Shaping a nanobody against a CBS domain protein

The starting design is a nanobody (VHH), numbered sequentially along its chain, that sits against a mostly helical face of a CBS domain-containing protein from Rhodobacterales.

Target sequence: MTIKSILARKSALVPVIEPTAPVEAALVHLEQDEISALIVSSDAERIEGILTAADIARGLHKYGADIVGLPVNRLMTRDVKTCEVSASIADVHKLMSEHRIRHVPVTRNGALSGLINILDVIQGRLDDSETDAKSLRDYVAGRA

Starting nanobody: EVQLVESGGGLVQAGGSLRLSCVASGIGARLKSGAWYRQPPGNERDWVATILGDETFYADSVKGRFTVSRDNAKNTLYLQMNSLEPEDTATYYCWDIRRDIWGQGTLVTVSS

Predicted complex (target, then binder):
């Protein structure tokens, strides 16, 4: 299964925020149930960073209450690991494991196309396992 | 207007436990992004714990002893404090991060 297939099953909306937006604006987005990370981008194509709850928590330790008005580019992770839409789910799972990350922005020809999280990857691996099991059962049942 | 009210502070012996509550009230009140800070006597406020959506984060000094949680139905943020030490003595404040609203504080005194 490829990342393209996983993205086709998700909402088309990519959670993007301006690098100069205040942390308050980021929190409005992150309070929505299905948003666990924001891609930081000025133009919704180039990935400048990623902002997660962990990034904000580290900012709370460093900046205290002053964090609310800070621009998100003060807190974002700049070393962002990405994958192309043609990548296999197994390669992305390995990437997440090697770098201990739970979110990977997806690119198509180098431009931002989506966001995949560890739950999407796990579900895709489970679906592959179920398809393989079904194919084996169908083969066994069809043996004459 | 959203208001935060802390409760549950008091005097406790070292090694004991307390649970603090922070109730949010008012139109649109909720604590999806909430934090606990504490101010020891004569010192500045220090970060203690944060809940952001479904994730929790803790200062190193309280990790493993304190647990932050939220009850959405009651608009209440909790801080369960176990294995309390005299250095945990402080006024504890609840903070709605997004709205930048603080409670009045609740005093916790841990005796040796």
């Amino acid at each position: 299964m490829t990342i393209k297939s996983i993205l086709a099953r998700k909402s088309a909306l990519v959670p993007v925020i301006e690098p100069t937006a205040p942390v308050e604006a980021a929190l409005v987005h992150l309070e929505q149930d299905e948003i666990s990370a924001l891609i930081v981008s000025s133009d919704a194509e180039r990935i400048e960073g990623i902002l997660t709850a962990a990034d904000i928590a580290r900012g709370l330790h460093k900046y205290g209450a002053d964090i609310v008005g800070l621009p998100v580019n003060r807190l974002m992770t700049r070393d962002v690991k990405t994958c192309e839409v043609s990548a296999s789910i197994a390669d992305v799972h390995k990437l997440m494991s090697e770098h201990r990350i739970r979110h990977v922005p997806v690119t198509r020809n180098g431009a931002l196309s989506g966001l995949i999280n560890i739950l999407d990857v796990i579900q895709g691996r489970l679906d592959d396992s179920e398809t393989d099991a079904k194919s084996l059962r169908d083969y066994v049942a069809g043996r004459a | 207007e959203v208001q935060l009210v802390e409760s549950g502070g008091g005097l406790v012996q070292a090694g004991g436990s307390l649970r603090l509550s922070c109730v949010a009230s008012g139109i649109g009140a909720r604590l999806k992004s909430g934090a606990w800070y504490r101010q020891p006597p004569g010192n500045e406020r220090d970060w203690v714990a944060t809940i952001l959506g479904d994730e929790t984060f803790y200062a190193d000094s309280v990790k493993g002893r304190f647990t932050v949680s939220r009850d959405n139905a009651k608009n209440t943020l909790y801080l369960q404090m176990n294995s309390l030490e005299p250095e945990d003595t402080a006024t504890y404040y609840c903070w709605d991060i997004r709205r930048d609203i603080w409670g009045q504080g609740t005093l916790v005194t841990v005796s040796s």

The binder's CDR2 residues Thr50, Leu52, Glu55 and Phe57 cover the target helix running from Ala53 to Leu60, with framework Trp47 against the target's His61. In CDR3, Trp95 meets target Leu60, Ala65 and Val68, while Ile97 and Arg98 reach target Leu27. The target's Glu31 forms a salt bridge with Arg98 and a hydrogen bond with CDR1 Ser33, and the binder's Lys32 pairs with target Asp33.

All structures and outcomes here come from computation, and none has been measured. Each mutant is built on, and compared with, the best design so far, called the reference.

1. F57I + R98K + D100N makes the modelled interaction much weaker. No reliable binding mode emerges, so there are no new contacts to inspect. In the reference, CDR2 Phe57 covers target Ala53, Ala54 and Ala57, CDR3 Arg98 pairs with target Glu31, and CDR3 Asp100 has no steady partner. Lysine keeps arginine's charge but lacks its broad, flat tip, which might matter, though any of the changes could be responsible.

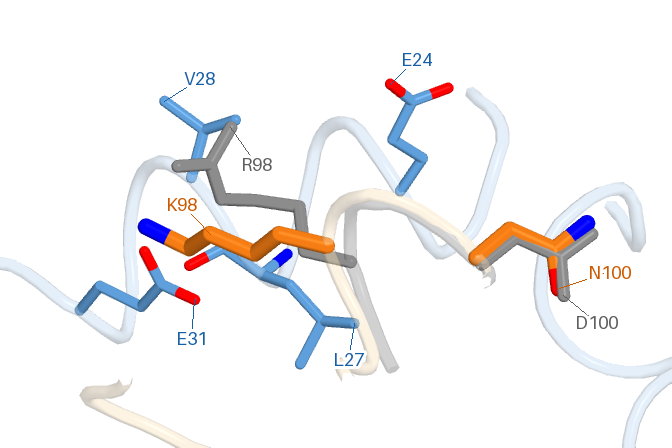
R98K and D100N overlaid on the reference pose near target Glu24, Leu27, Val28 and Glu31, with old side chains gray, new ones orange and target residues blue. These views use one predicted model apiece and draw its polar contacts as dashes; only those that persist from model to model count as bonds in the text.

2. L52I + F57I is predicted to be severely damaging, and the model cannot place the binder with confidence. These CDR2 positions normally rest on the target's Ala53 helix, with Leu52 also reaching target Ile56. Both stay hydrophobic, so matching the surface's greasy character is evidently not enough in this background.

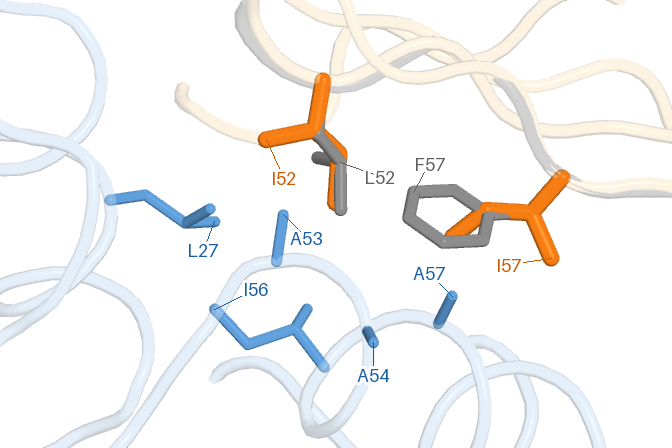
L52I and F57I overlaid on the reference pose beside target Ala53, Ala54, Ile56 and Ala57.

3. With L52N + F57L, the modelled interaction again gets far weaker. The pose is uncertain. Asparagine puts a polar amide where Leu52 touched target Ala53 and Ile56, which offer it no side-chain hydrogen bonds. That is a plausible cost, but it cannot be separated from the loss of the ring at binder position 57.

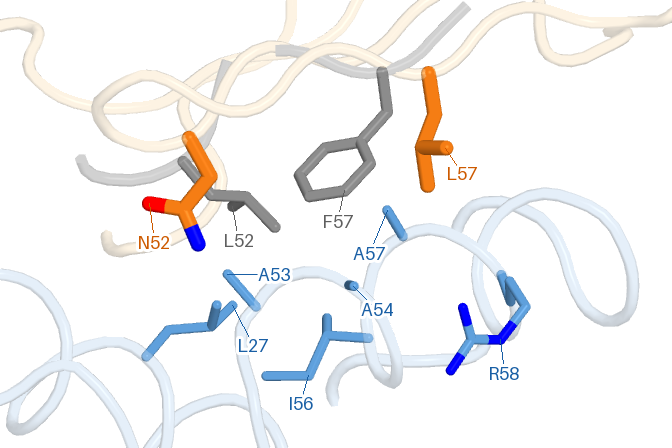
L52N and F57L with target Leu27, Ala53, Ile56 and Ala57.

4. L52I + F57I + W95F is predicted to be highly advantageous and becomes the reference. Ile52 keeps target Ala53 and Ile56 and adds Leu27 and Leu30, while Ile57 covers the same alanines as before. Phe95 touches only target Ala65, giving up Leu60 and Val68. Elsewhere, the binder's Tyr37 meets target Ala65, its Glu55 pairs with target Arg102, and its Asp54 comes close to the like-charged target Asp33. Only W95F separates this from mutant 2, so it is decisive alongside these isoleucines. Perhaps the smaller ring lets CDR2 settle between the target's helices.

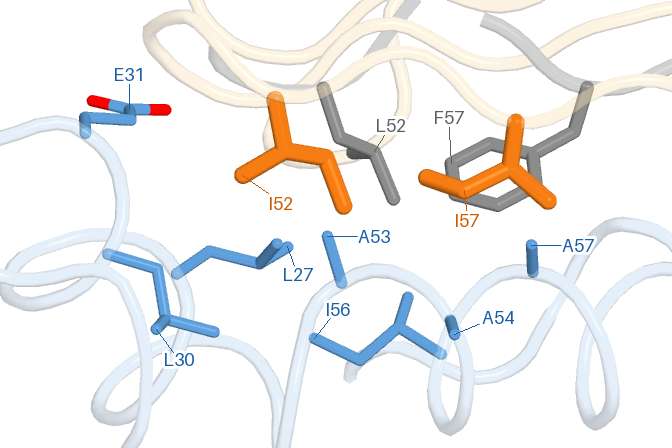
L52I and F57I among target Leu27, Leu30, Ala53, Ile56 and Ala57.

5. F95W + I97V weakens the modelled interaction sharply. It leaves no dependable pose. Valine shortens a CDR3 side chain that spanned target Leu27 and Leu60, and tryptophan restores bulk near target Ala65. The result echoes mutant 2, which also combined Trp95 with the CDR2 isoleucines.

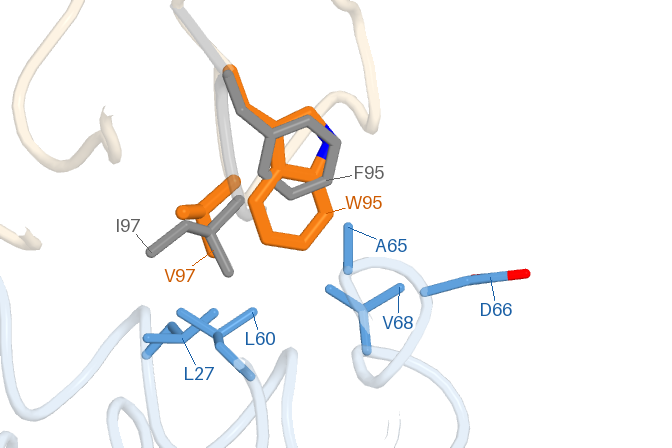
I97V and F95W overlaid on the reference pose near target Leu27, Leu60, Ala65 and Val68.

6. T50I + E55K is predicted to be tolerated, with about the same result as the reference, and is not kept. In CDR2, Ile50 touches target Ala57 and Leu60 just as threonine did. Lys55 gives up the salt bridge to target Arg102, instead hydrogen bonding to the backbone of target Leu30, Gln32 and Ile35 and touching Ser36. One polar arrangement may simply be compensating for another.

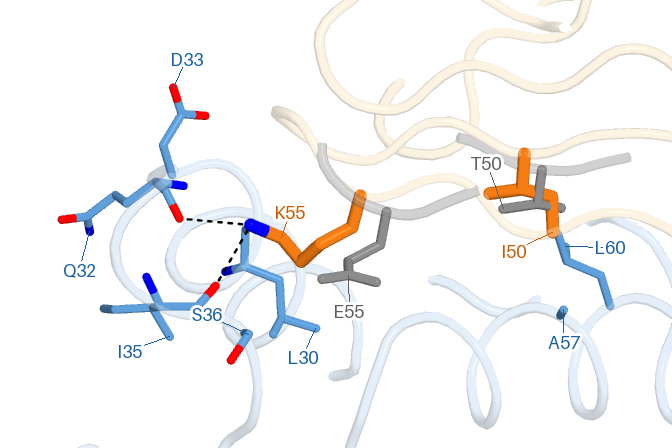
E55K and T50I with target Leu30, Gln32, Ile35, Ala57 and Leu60.

7. The modelled interaction gets weaker with S33I + I57V + F95V. CDR1 Ile33 touches target Leu27, Leu30 and Glu31 but cannot make serine's hydrogen bond to Glu31. Val57 loses target Ala54, Val95 has no steady contact, and Ile52 slips away from target Leu27. New contacts, including a salt bridge from binder Lys32 to target Asp33, apparently do not make up for these losses.

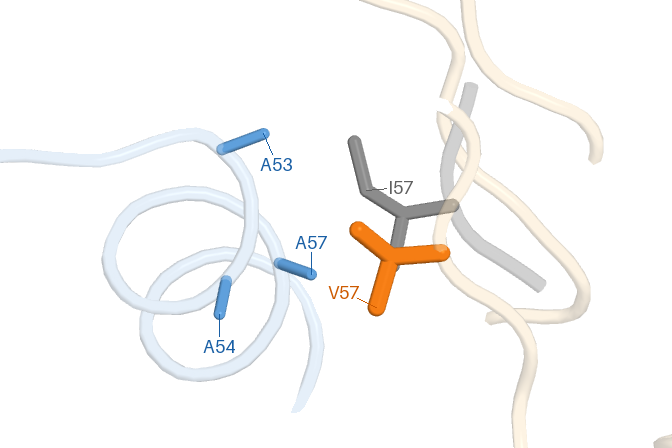
I57V beside target Ala53, Ala54 and Ala57.

8. R30N + D54H strengthens the modelled interaction, and both changes are carried forward. In CDR2, Asp54 had placed a negative charge near target Asp33, whereas His54 rests against that residue and hydrogen bonds to it. CDR1 position 30 has no steady contact before or after. Turning repulsion into a hydrogen bond is the likelier explanation, although the changes are not tested separately.

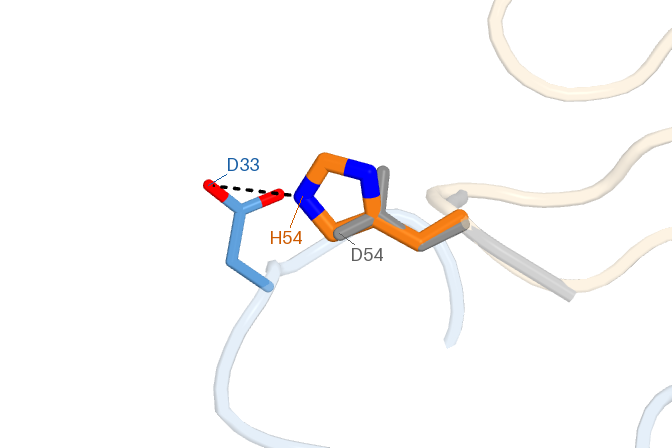
D54H next to target Asp33.

9. For I52L + H54D + I57F, the prediction is heavy damage. Restoring the original CDR2 leaves Leu52 on target Ala53 and Ile56 but out of touch with Leu27 and Leu30. Asp54 loses the bond to target Asp33, while Phe57 still covers the alanines. Phe95 remains, so its benefit seems to depend on the reshaped CDR2.

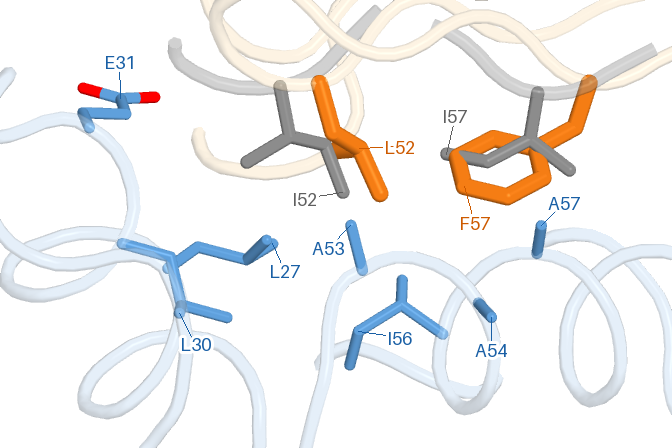
I52L and I57F with target Leu27, Leu30, Ala53, Ile56 and Ala57.

10. H54D + I57F + F95W leaves the modelled interaction far weaker. The binder adopts a different pose, with Phe57 on target Leu70 and Arg74, Trp95 on target Glu24, Val68 and Gly69, and Asp54 without a steady partner. Ile52 is still present, so it does not hold the reference arrangement by itself.

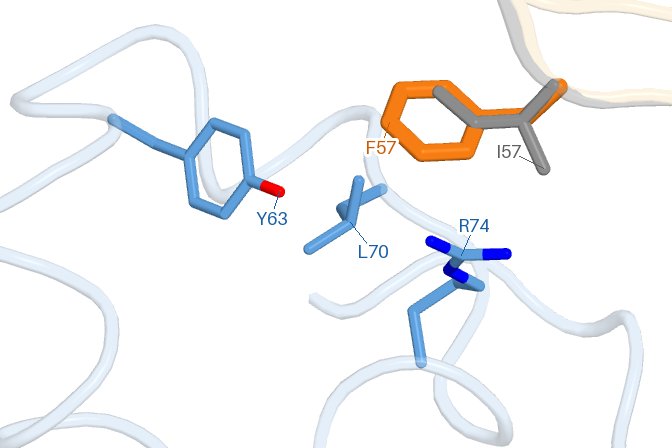
I57F near target Tyr63, Leu70 and Arg74, with the old binder laid onto the mutant's pose.

11. I97F + R98N is predicted to be very damaging. Phe97 keeps isoleucine's partners, target Leu27 and Leu60. Arg98 had lain along target Glu24, Leu27 and Val28 while forming its salt bridge to Glu31, but the short, neutral Asn98 manages only a hydrogen bond to Glu31. Losing both reach and charge is the most visible cost, though the larger ring next door may contribute.

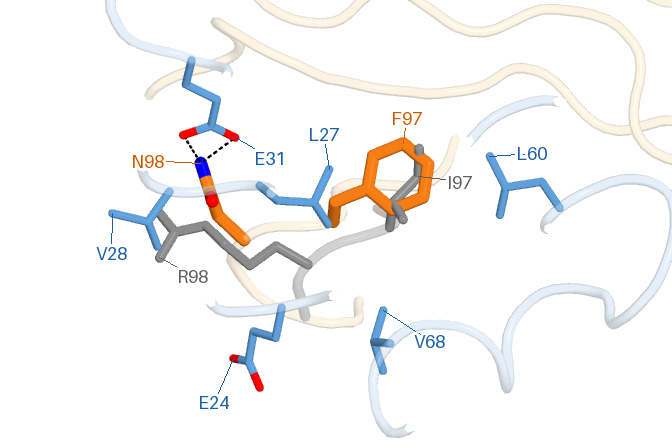
R98N and I97F with target Glu24, Leu27, Val28, Glu31 and Leu60.

12. Under I97Y + R98N, the modelled interaction also gets much weaker. This time no convincing pose is found. The mutant differs from the previous one only by a hydroxyl at binder position 97, which may sit poorly between target Leu27 and Leu60, and it again lacks the salt bridge from Arg98.

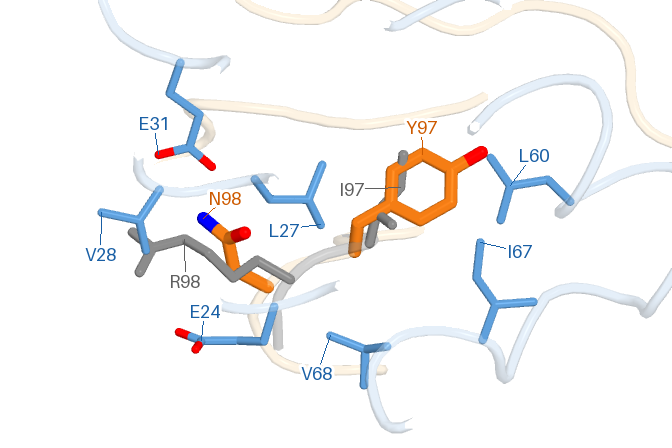
I97Y and R98N overlaid on the reference pose near target Leu27, Glu31, Leu60 and Val68.

13. S33N + I52P + I97V is predicted to do major damage. The binder's placement becomes unreliable. Ser33, Ile52 and Ile97 all touch target Leu27 in the reference, so the changes disturb one patch from several sides. Proline may also distort the CDR2 backbone.

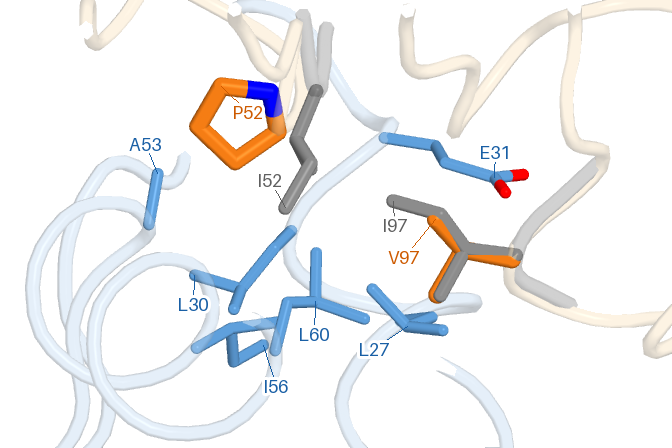
I52P and I97V overlaid on the reference pose near target Leu27, Leu30, Ile56 and Leu60.

14. S33G + F95V + D100K leaves the modelled interaction essentially unchanged, so the reference stays. Gly33 loses its hydrogen bond and only grazes target Glu31, and Val95 just brushes target Ala65. In return, Lys100 replaces a like-charge encounter with target Asp66 by a salt bridge and also touches Val68, while binder Tyr37 bonds to the backbone of target Ala65. These gains may offset the trimmed side chains.

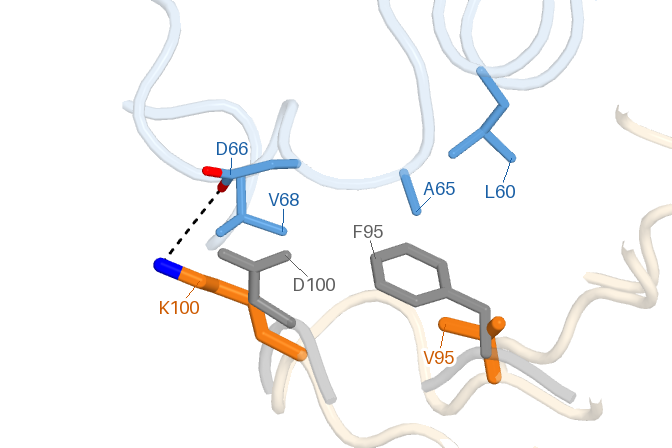
D100K and F95V with target Leu60, Ala65, Asp66 and Val68.

15. S33R + I52M is predicted to be strongly damaging and yields no trustworthy pose. Arginine might seem a good partner for target Glu31, but it is far larger than Ser33 and could crowd the interface. Flexible methionine may also fit less well than branched Ile52 among target Leu27, Leu30, Ala53 and Ile56.

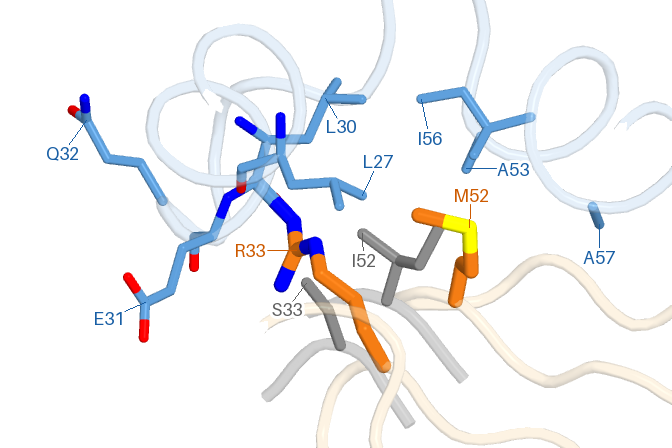
I52M and S33R overlaid on the reference pose near target Leu27, Leu30, Glu31 and Ile56.

16. The modelled interaction gets stronger with T50I + D100N, which becomes the reference. Neutral Asn100 touches and hydrogen bonds to target Asp66, where aspartate had presented a like charge. Position 50 shifts from target Leu60 to Ala57. The binder's framework Asp46 and Trp47 gain hydrogen bonds to target His61, and Trp47 also bonds to the backbone of target Ala57, though Ser33 and Ile97 lose target Leu27. Relief of repulsion is a reasonable explanation, but neither change is tested alone.

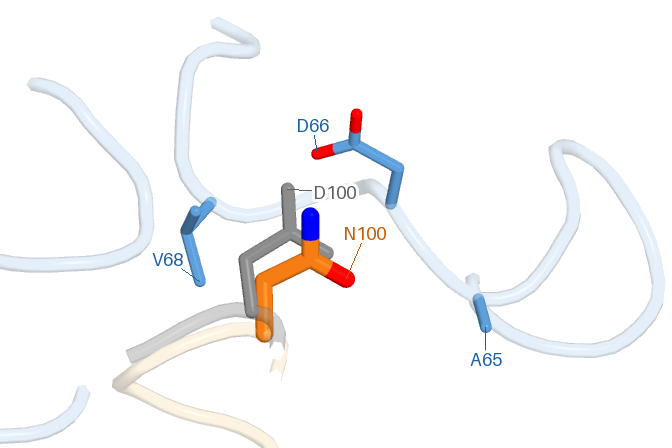
D100N beside target Ala65, Asp66 and Val68.

17. I52Q + G53R is predicted to be deeply damaging. The model settles on no credible pose. Glutamine brings a polar group into the hydrophobic patch that Ile52 occupied, and arginine adds bulk where CDR2 Gly53 just skimmed target Leu30 and Glu31. Either could disrupt the loop's fit.

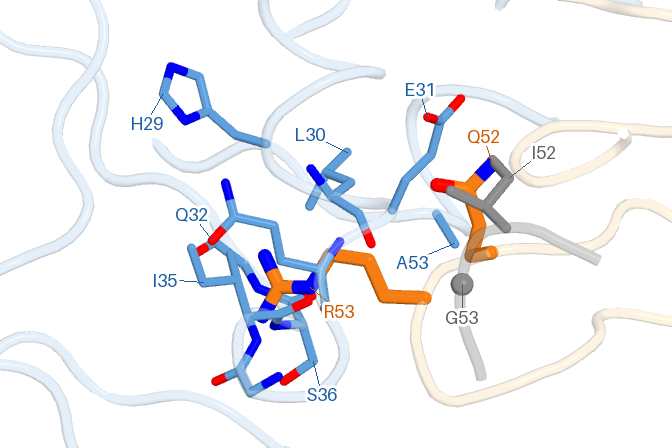
I52Q and G53R overlaid on the reference pose near target Leu30, Glu31, Gln32 and Ala53.

The best design overall is mutant 16, carrying R30N + T50I + L52I + D54H + F57I + W95F + D100N. Its modelled interaction is far stronger than the starting design's, and its interface is predicted with confidence.

Final nanobody: EVQLVESGGGLVQAGGSLRLSCVASGIGANLKSGAWYRQPPGNERDWVAIIIGHETIYADSVKGRFTVSRDNAKNTLYLQMNSLEPEDTATYYCFDIRRNIWGQGTLVTVSS

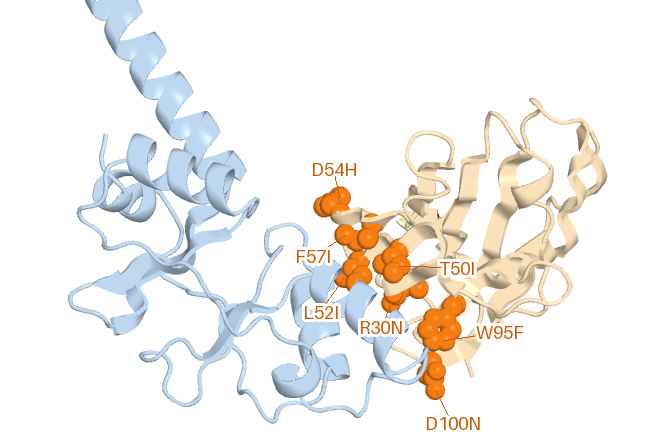
The final complex, with the target pale blue, the binder pale orange and side chains that differ from the start as orange spheres.

The predictions favor a compact hydrophobic center on the binder: Ile52 among target Leu27, Leu30, Ala53 and Ile56, Ile57 over the target's alanines, and Phe95 at target Ala65. These work as a set, with Ile50 and Ile97 alongside and framework Trp47 against target Ala57, Leu60 and His61.

Around that center, the models favor partners for the target's acidic residues. Glu31 takes a long, positive Arg98 and a small Ser33, while Asp33 and Asp66 suit hydrogen bond donors, His54 and Asn100. Binder position 55 appears to accept either charge.

Since the changes come in groups, the cautions are inferences. The predictions argue against aspartate at binder positions 54 and 100, tryptophan at 95 alongside the CDR2 isoleucines, polar residues or proline at 52, bulk at 33 or 53, and giving up the arginine at 98.